Designing a minibinder for a DUF4242 domain-containing protein

The target is a DUF4242 domain-containing protein from Rhodoluna lacicola.

Target sequence: MSLYVAEIDTTADSDIDSVLSKTAQAAAVNGGEFIESQVTANRNRIFAVLEHTDINALRNDLTAAGLKVDELASVRLIGAELEDIKKLKPAGQYLVEWDFPEGLTMDKYLARKAEKSPLYNDIEDVKFLRTYVREDMVKCLCFYDGESEDAVVAARQVVDTPISRLHKLEG

Starting binder: NDDDEWYELYARQYGPDYAEYWRSFQEAYRQALASNRDGLSDSQIYYQVVRQNWPKYRRIYERMEERLRRGRRGFFQQ

Folding the sequences together gives this model.
């Protein structure tokens, strides 16, 4: 079993609950599992975390369910335990995407994250929750609670990580 | 060294003004750490440096974010 993030375009959808239900059902068709999802506050995009054994079967099942899947990729969870995510309904007020520069390796990324992540400990207005990093090194997805968008931007500077896109979430 | 590698990665992907800004913040942080006589933690020092420069940092970040949105949109932006 591996983790995947599906990014679903919901710009044309009015019934997000139906889209989430279809996503969970499609993940299960060939023995996968729906782990969590986050909906952008403008309701244009869903980030769904799924567990599965076969990315091609998963892609086919999501497509067969009528979902507009913009991206589907294998990811690694960092900063939280998968079993805790499964047991608790994970919070998240903000999602940051960082599109990695060409040439960045997983080892270099992980080394920097290990070096800088302890700096979150004394930041009062932001809480780092978890990261999903794409195994192909295209980007990472970082989840936060925070007092404001500006607080999240400031925290990213403290831990020395760029922001490519910042989403307020419905959570 | 490691900083030079990160500078080159950032300059290539995000542009030279972001990379120069990033480098200047790393230097300001190192100087603030070295002169810390008040027992502040590393993250408290980082946060002070960010707060002291917030308007400049926010403008550079907004330009970087806008550049990336235009690139993602492709043919609609110059």
């Amino acid at each position: 079993m591996s983790l995947y993030v599906a990014e679903i375009d919901t710009t044309a959808d009015s019934d997000i609950d139906s889209v989430l239900s279809k996503t969970a059902q499609a993940a299960a068709v060939n023995g996968g599992e729906f782990i969590e999802s986050q909906v952008t506050a403008n309701r244009n995009r869903i980030f769904a975390v799924l567990e599965h054994t076969d990315i091609n079967a998963l892609r086919n099942d999501l497509t067969a369910a009528g979902l507009k899947v913009d991206e589907l990729a294998s990811v690694r969870l960092i900063g939280a335990e998968l079993e805790d995510i499964k047991k608790l309904k994970p919070a998240g007020q903000y999602l940051v995407e960082w599109d990695f520069p060409e040439g960045l390796t997983m080892d270099k990324y992980l080394a920097r994250k290990a070096e800088k992540s302890p700096l979150y400990n004394d930041i009062e207005d932001v809480k780092f929750l978890r990261t999903y990093v794409r195994e192909d090194m295209v980007k990472c997805l970082c989840f936060y609670d925070g007092e404001s968008e500006d607080a999240v931007v400031a925290a990213r500077q403290v831990v020395d990580t760029p922001i490519s896109r910042l989403h307020k979430l419905e959570g | 060294n490691d900083d030079d590698e990160w500078y080159e990665l950032y300059a290539r992907q995000y542009g030279p003004d972001y990379a120069e800004y990033w480098r200047s913040f790393q230097e300001a942080y190192r100087q603030a750490l070295a002169s810390n006589r008040d027992g502040l933690s590393d993250s408290q020092i980082y946060y002070q440096v960010v707060r002291q420069n917030w308007p400049k940092y926010r403008r550079i970040y907004e330009r970087m974010e806008e550049r990336l949105r235009r690139g993602r949109r492709g043919f609609f932006q110059q």

All structures and binding outcomes here are computed predictions, not measurements.

Would swapping the binder's glutamate 5 to glutamine, tyrosine 14 to valine and aspartate 42 to glutamate improve on the starting design, our first baseline?

Prediction: No, a worse binder, with no reliable pose. In the baseline, Glu5 forms a salt bridge with target Lys108, and Asp42 only grazes target Leu119. Tyr14 hydrogen-bonds to the target's Trp98 and Asp99 backbone and rests on its Pro162. Glutamine lacks the charge and valine the reach and hydroxyl, so either could be responsible.

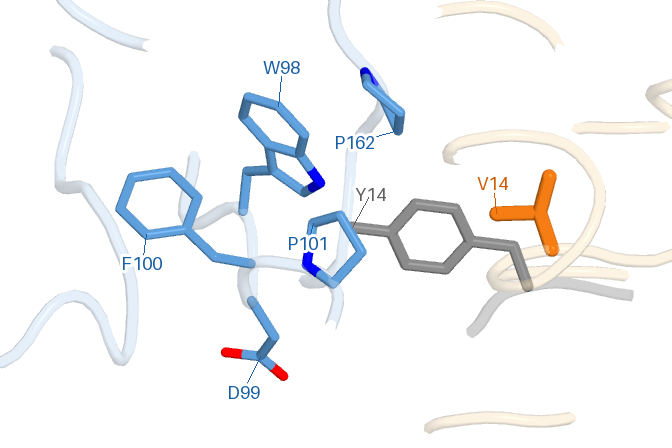
Tyrosine 14 to valine near target Trp98, Asp99 and Pro162, with the old side chain gray, the new one orange and target residues blue. Dashes in these pictures mark polar contacts in a single prediction; the text follows the consensus of the predictions, so the two can differ.

Does a candidate with tyrosine 14 to arginine, tyrosine 47 to aspartate and tyrosine 61 to arginine bind less or more avidly?

Prediction: Far less avidly, and it cannot be placed with confidence. Besides Tyr14, it gives up Tyr47, which hydrogen-bonds to target Asp125 and covers Ala154 and Val158, and Tyr61, which lies on target Val153 and Ile163. Charges probably suit these nonpolar patches poorly.

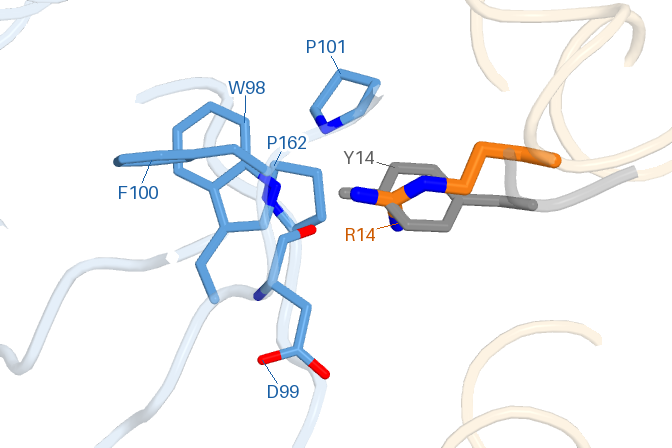
Tyrosine 14 to arginine, overlaid on the earlier pose, with target Trp98, Asp99 and Pro162.

Does swapping tryptophan 6 to glutamate, tyrosine 18 to leucine and tyrosine 61 to leucine improve binding, or is it a liability?

Prediction: It's a large liability, leaving the pose uncertain. Trp6, in the binder's first helix, nestles against target Trp98, Leu104, Lys108 and Arg112, while Tyr18 leans on target Pro162. Glutamate and the leucines offer less nonpolar surface than the rings they replace, a plausible shared cause.

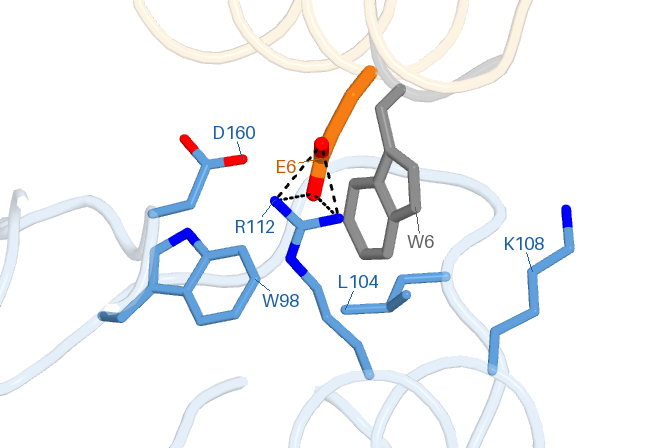
Tryptophan 6 to glutamate, with target Trp98, Leu104, Lys108 and Arg112.

Does tyrosine 21 to phenylalanine make this a weaker binder?

Prediction: No, a stronger one, and it becomes the baseline. Either ring, on the binder's second helix, just brushes target Gln157, so that contact does not explain the gain. Removing the hydroxyl may help indirectly, as binder Tyr47 now reaches target Ile123 and binder Tyr57 bonds to the target's Gln157 backbone.

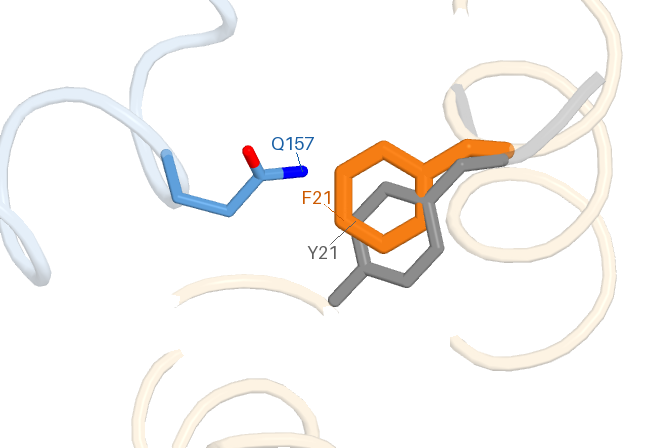
Tyrosine 21 to phenylalanine beside target Gln157.

Would serine 43 to glutamine, tyrosine 47 to isoleucine and tyrosine 57 to tryptophan give me a better binder?

Prediction: No, a worse one, in a shifted pose. All sit on the binder's third helix. Gln43 still touches target Asp122 but loses serine's hold on Leu119, Ile47 retains only target Ala154, and Trp57 leaves target Val153 and Gln157. Thinner contact along this helix may explain the decline.

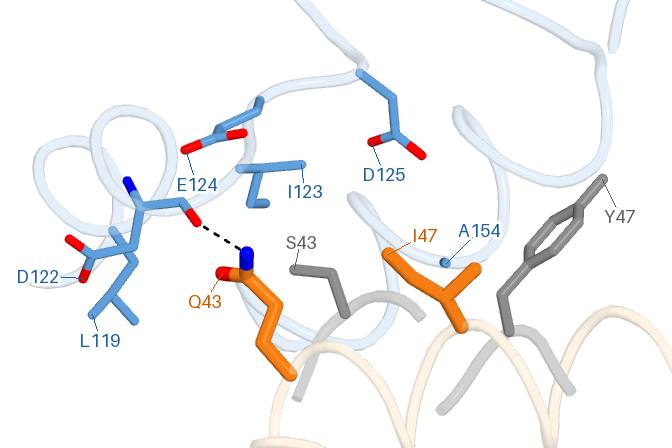
Serine 43 to glutamine and tyrosine 47 to isoleucine, the old binder overlaid on the new pose, with target Leu119, Asp122 and Ala154.

With tryptophan 6 to aspartate and arginine 72 to aspartate, is binding less or more avid?

Prediction: Much less avid, with no dependable pose. Aspartate cannot cover the surface Trp6 does. Arg72, in a binder loop, pairs with target Glu7 and Glu97 but also lies near target Arg45, Lys139 and Arg165, so the effect of reversing its charge is unclear.

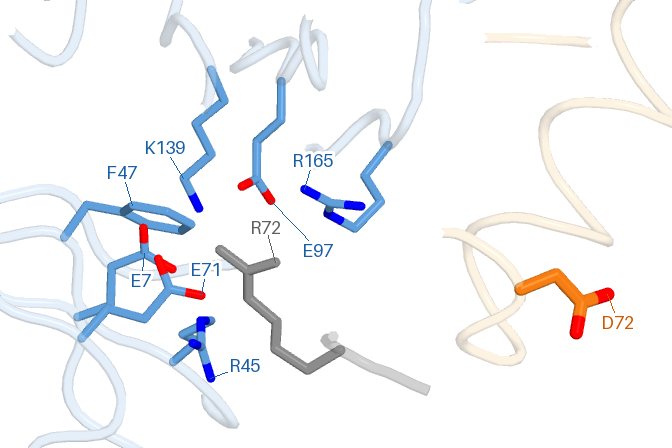
Arginine 72 to aspartate, overlaid on the earlier pose, with target Glu7, Glu97 and Arg165.

Does swapping leucine 9 to methionine and phenylalanine 76 to tyrosine help binding or hurt it?

Prediction: It helps, and both swaps join the baseline. Met9 keeps target Pro101 and Lys108 and trades Gly103 for Leu104, which may suit its flexible, nonpolar chain. Neither ring at binder position 76 touches the target steadily, though that does not rule out a contribution.

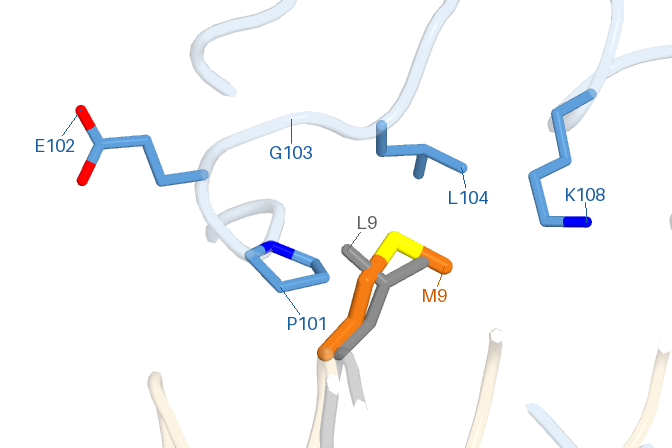
Leucine 9 to methionine, with target Pro101, Gly103, Leu104 and Lys108.

Do tyrosine 18 to arginine and arginine 58 to methionine weaken the binder?

Prediction: Yes, it is far weaker, and its placement is uncertain. Baseline Arg58 forms salt bridges with target Glu149 and Asp150, which neutral methionine cannot do. Tyr18 only skims target Pro162 here, but a charge in its place could also be costly.

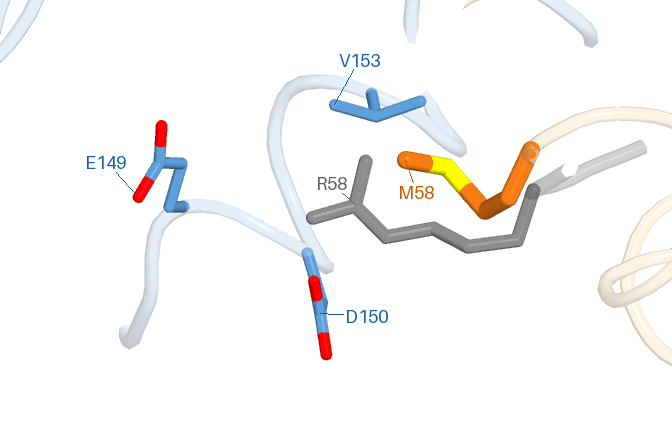
Arginine 58 to methionine, with target Glu149, Asp150 and Val153.

Would ordering tyrosine 10 to glutamate, tyrosine 14 to phenylalanine and tyrosine 57 to phenylalanine get me a better binder?

Prediction: No, a much worse one, lacking a trustworthy pose. Glu10 puts a charge where a ring lay on target Pro162. The phenylalanines lack the hydroxyls that Tyr14 offers around target Trp98 and Tyr57 offers near target Gln157. Their separate costs are unknown.

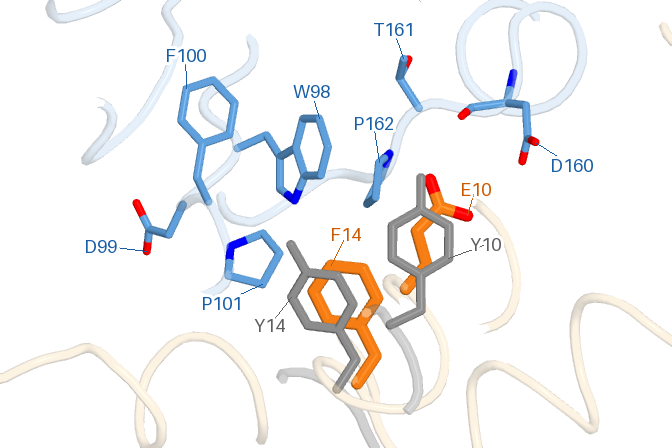
Tyrosine 14 to phenylalanine and tyrosine 10 to glutamate, with target Trp98, Asp99 and Pro162.

Is the candidate with glutamine 44 to tyrosine, tyrosine 46 to phenylalanine and tyrosine 76 to lysine less or more avid?

Prediction: Far less avid, and no clear pose emerges. In the baseline, Gln44 grazes target Asp122, Tyr46 rests on target Leu119 and Val158, and Tyr76 has no lasting target contact. These contacts do not explain so large a drop.

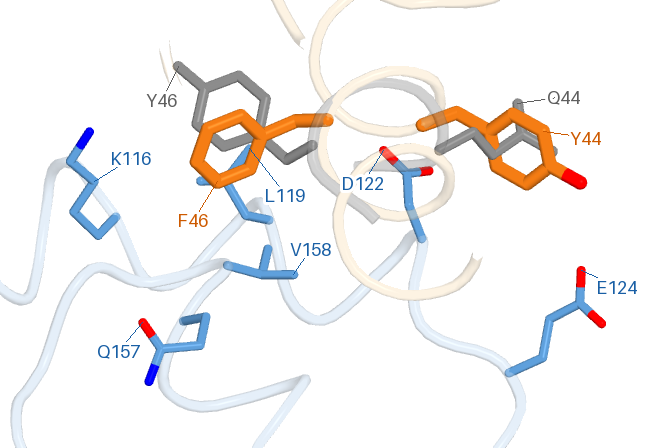
Tyrosine 46 to phenylalanine and glutamine 44 to tyrosine, with target Leu119, Asp122 and Val158.

Is tyrosine 46 to arginine an improvement or a liability?

Prediction: It improves binding and is carried forward. Arg46 gives up target Leu119 and only brushes Val158. The benefit may come from the accompanying shift in pose, in which binder Tyr10 meets the target's Trp98 and hydrogen-bonds to its Asp160 backbone.

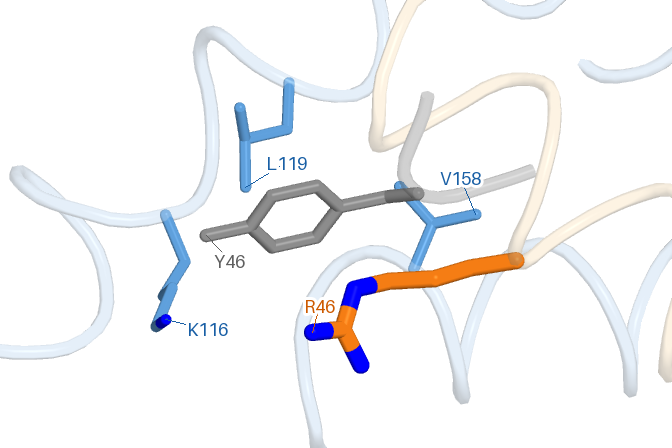
Tyrosine 46 to arginine, with target Lys116, Leu119 and Val158.

Do arginine 51 to asparagine and glutamate 65 to leucine make binding weaker?

Prediction: Yes, weaker. Arg51 forms salt bridges with target Asp125, Glu147 and Asp150, whereas short, neutral Asn51 hardly reaches Asp150 and Ala154. Leu65 sits closer against target Ser164 than glutamate does, but this probably cannot offset the lost charge pairing.

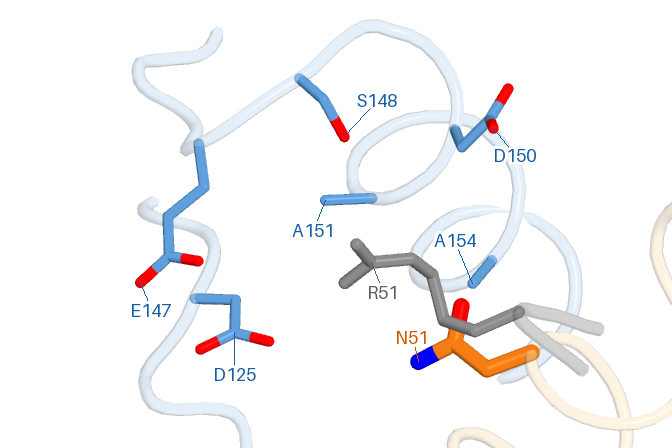
Arginine 51 to asparagine, with target Asp125, Glu147 and Asp150.

Would tyrosine 57 to phenylalanine alone give me a better binder?

Prediction: No, a roughly equivalent one, so the baseline stays. In this pose neither ring keeps steady contact with the target, which may be why the hydroxyl is dispensable.

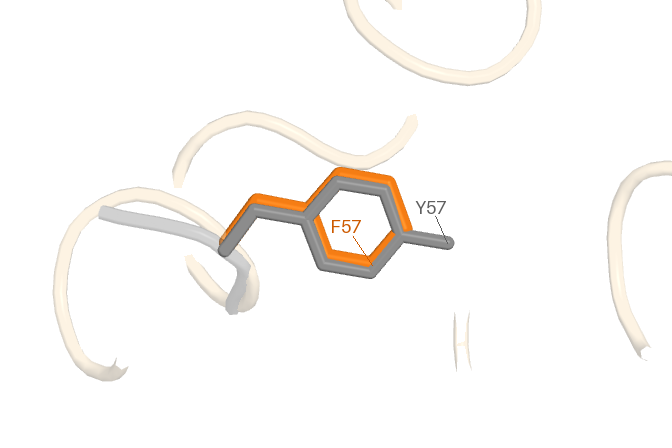
Tyrosine 57 to phenylalanine, with no target residue near enough to draw.

Do tryptophan 22 to tyrosine, serine 43 to alanine and tyrosine 47 to leucine make binding less or more avid?

Prediction: More avid, and this candidate is the new baseline. Trp22 only skirts target Gln157 and Asp160, while Tyr22 lies against Asp160 and hydrogen-bonds to target Arg112. Ala43 adds target Leu119 to its contact with Asp122, and Leu47 keeps just target Val158. The pose shifts, returning binder Trp6 to target Trp98. These gains seem to outweigh the loss of Tyr47's broad contact.

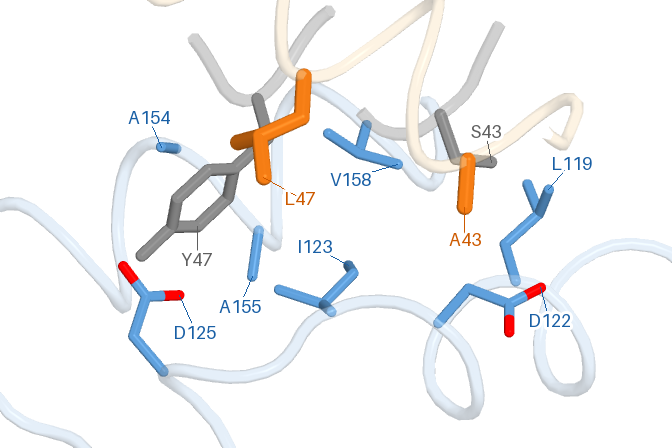
Tyrosine 47 to leucine and serine 43 to alanine, with target Leu119, Asp122 and Val158.

Does tyrosine 22 to lysine improve binding, or is it a liability?

Prediction: It's a large liability. Lys22 gains a salt bridge with target Asp160 but loses the hydrogen bond to target Arg112. The pose moves, and binder Met9 leaves target Leu104 and Lys108. Nearby Arg112 may make a neutral ring a better fit than a positive charge.

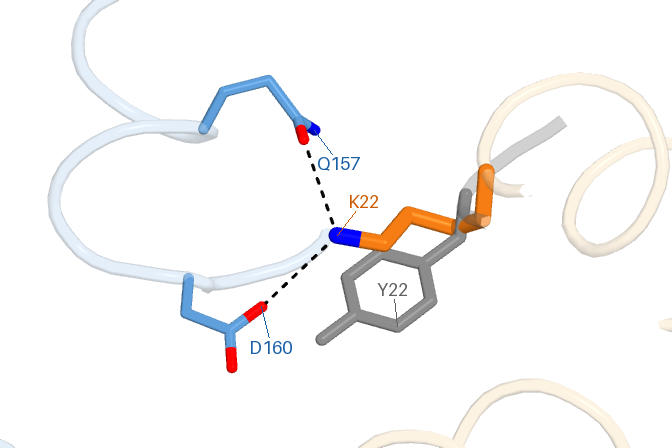
Tyrosine 22 to lysine, the old binder overlaid on the new pose, with target Gln157 and Asp160.

Do methionine 9 to phenylalanine, glutamine 13 to glutamate and leucine 68 to tyrosine make this a weaker binder?

Prediction: No, a stronger one, and the swaps are kept. Phe9 adds target Gly103 to Pro101, Leu104 and Lys108, suggesting fuller coverage by the ring. Glu13 preserves glutamine's contacts with the target's Pro101 and Glu102 backbone. Tyr68 stays on target Ser164 and adds a backbone hydrogen bond to Arg165. No one swap can be credited.

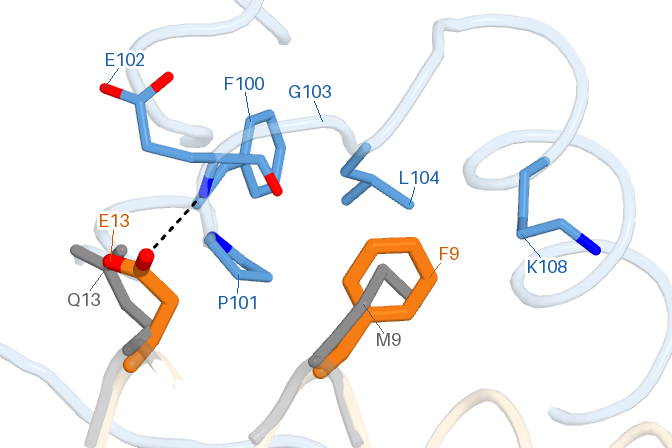
Methionine 9 to phenylalanine and glutamine 13 to glutamate, with target Pro101, Glu102, Gly103, Leu104 and Lys108.

That candidate is the best overall, with a confidently modelled interface and far better predicted binding than the start.

Final binder: NDDDEWYEFYAREYGPDYAEFYRSFQEAYRQALASNRDGLSDAQIRLQVVRQNWPKYRRIYERMEERYRRGRRGFYQQ

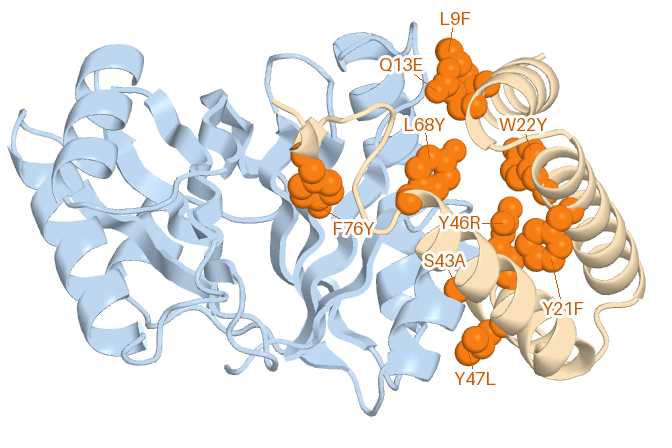
The final complex, with the target pale blue, the binder pale orange and side chains that differ from the start as orange spheres.

What does this target want from a binder?

The predictions favor large nonpolar or aromatic side chains on the first helix: Trp6 and Phe9 against target Leu104 and Lys108, and Tyr10 and Tyr14 on target Pro162, with Tyr14 also hydrogen-bonding to target Trp98. On the second helix, they favor Phe21 beside target Gln157 and Tyr22 between target Arg112 and Asp160.

Along the third helix, they favor a small residue at 43, Arg46 near target Asp160, nonpolar cover for target Val153, Ala154 and Val158 from Leu47, Val50, Trp54 and Tyr61, and arginines at 51 and 58 facing the target's acidic residues.

They argue against lysine at 22 and, less certainly because the swaps come in groups, against acids at 6 or 10, replacing Tyr14 or Tyr61, and neutralizing Arg51 or Arg58.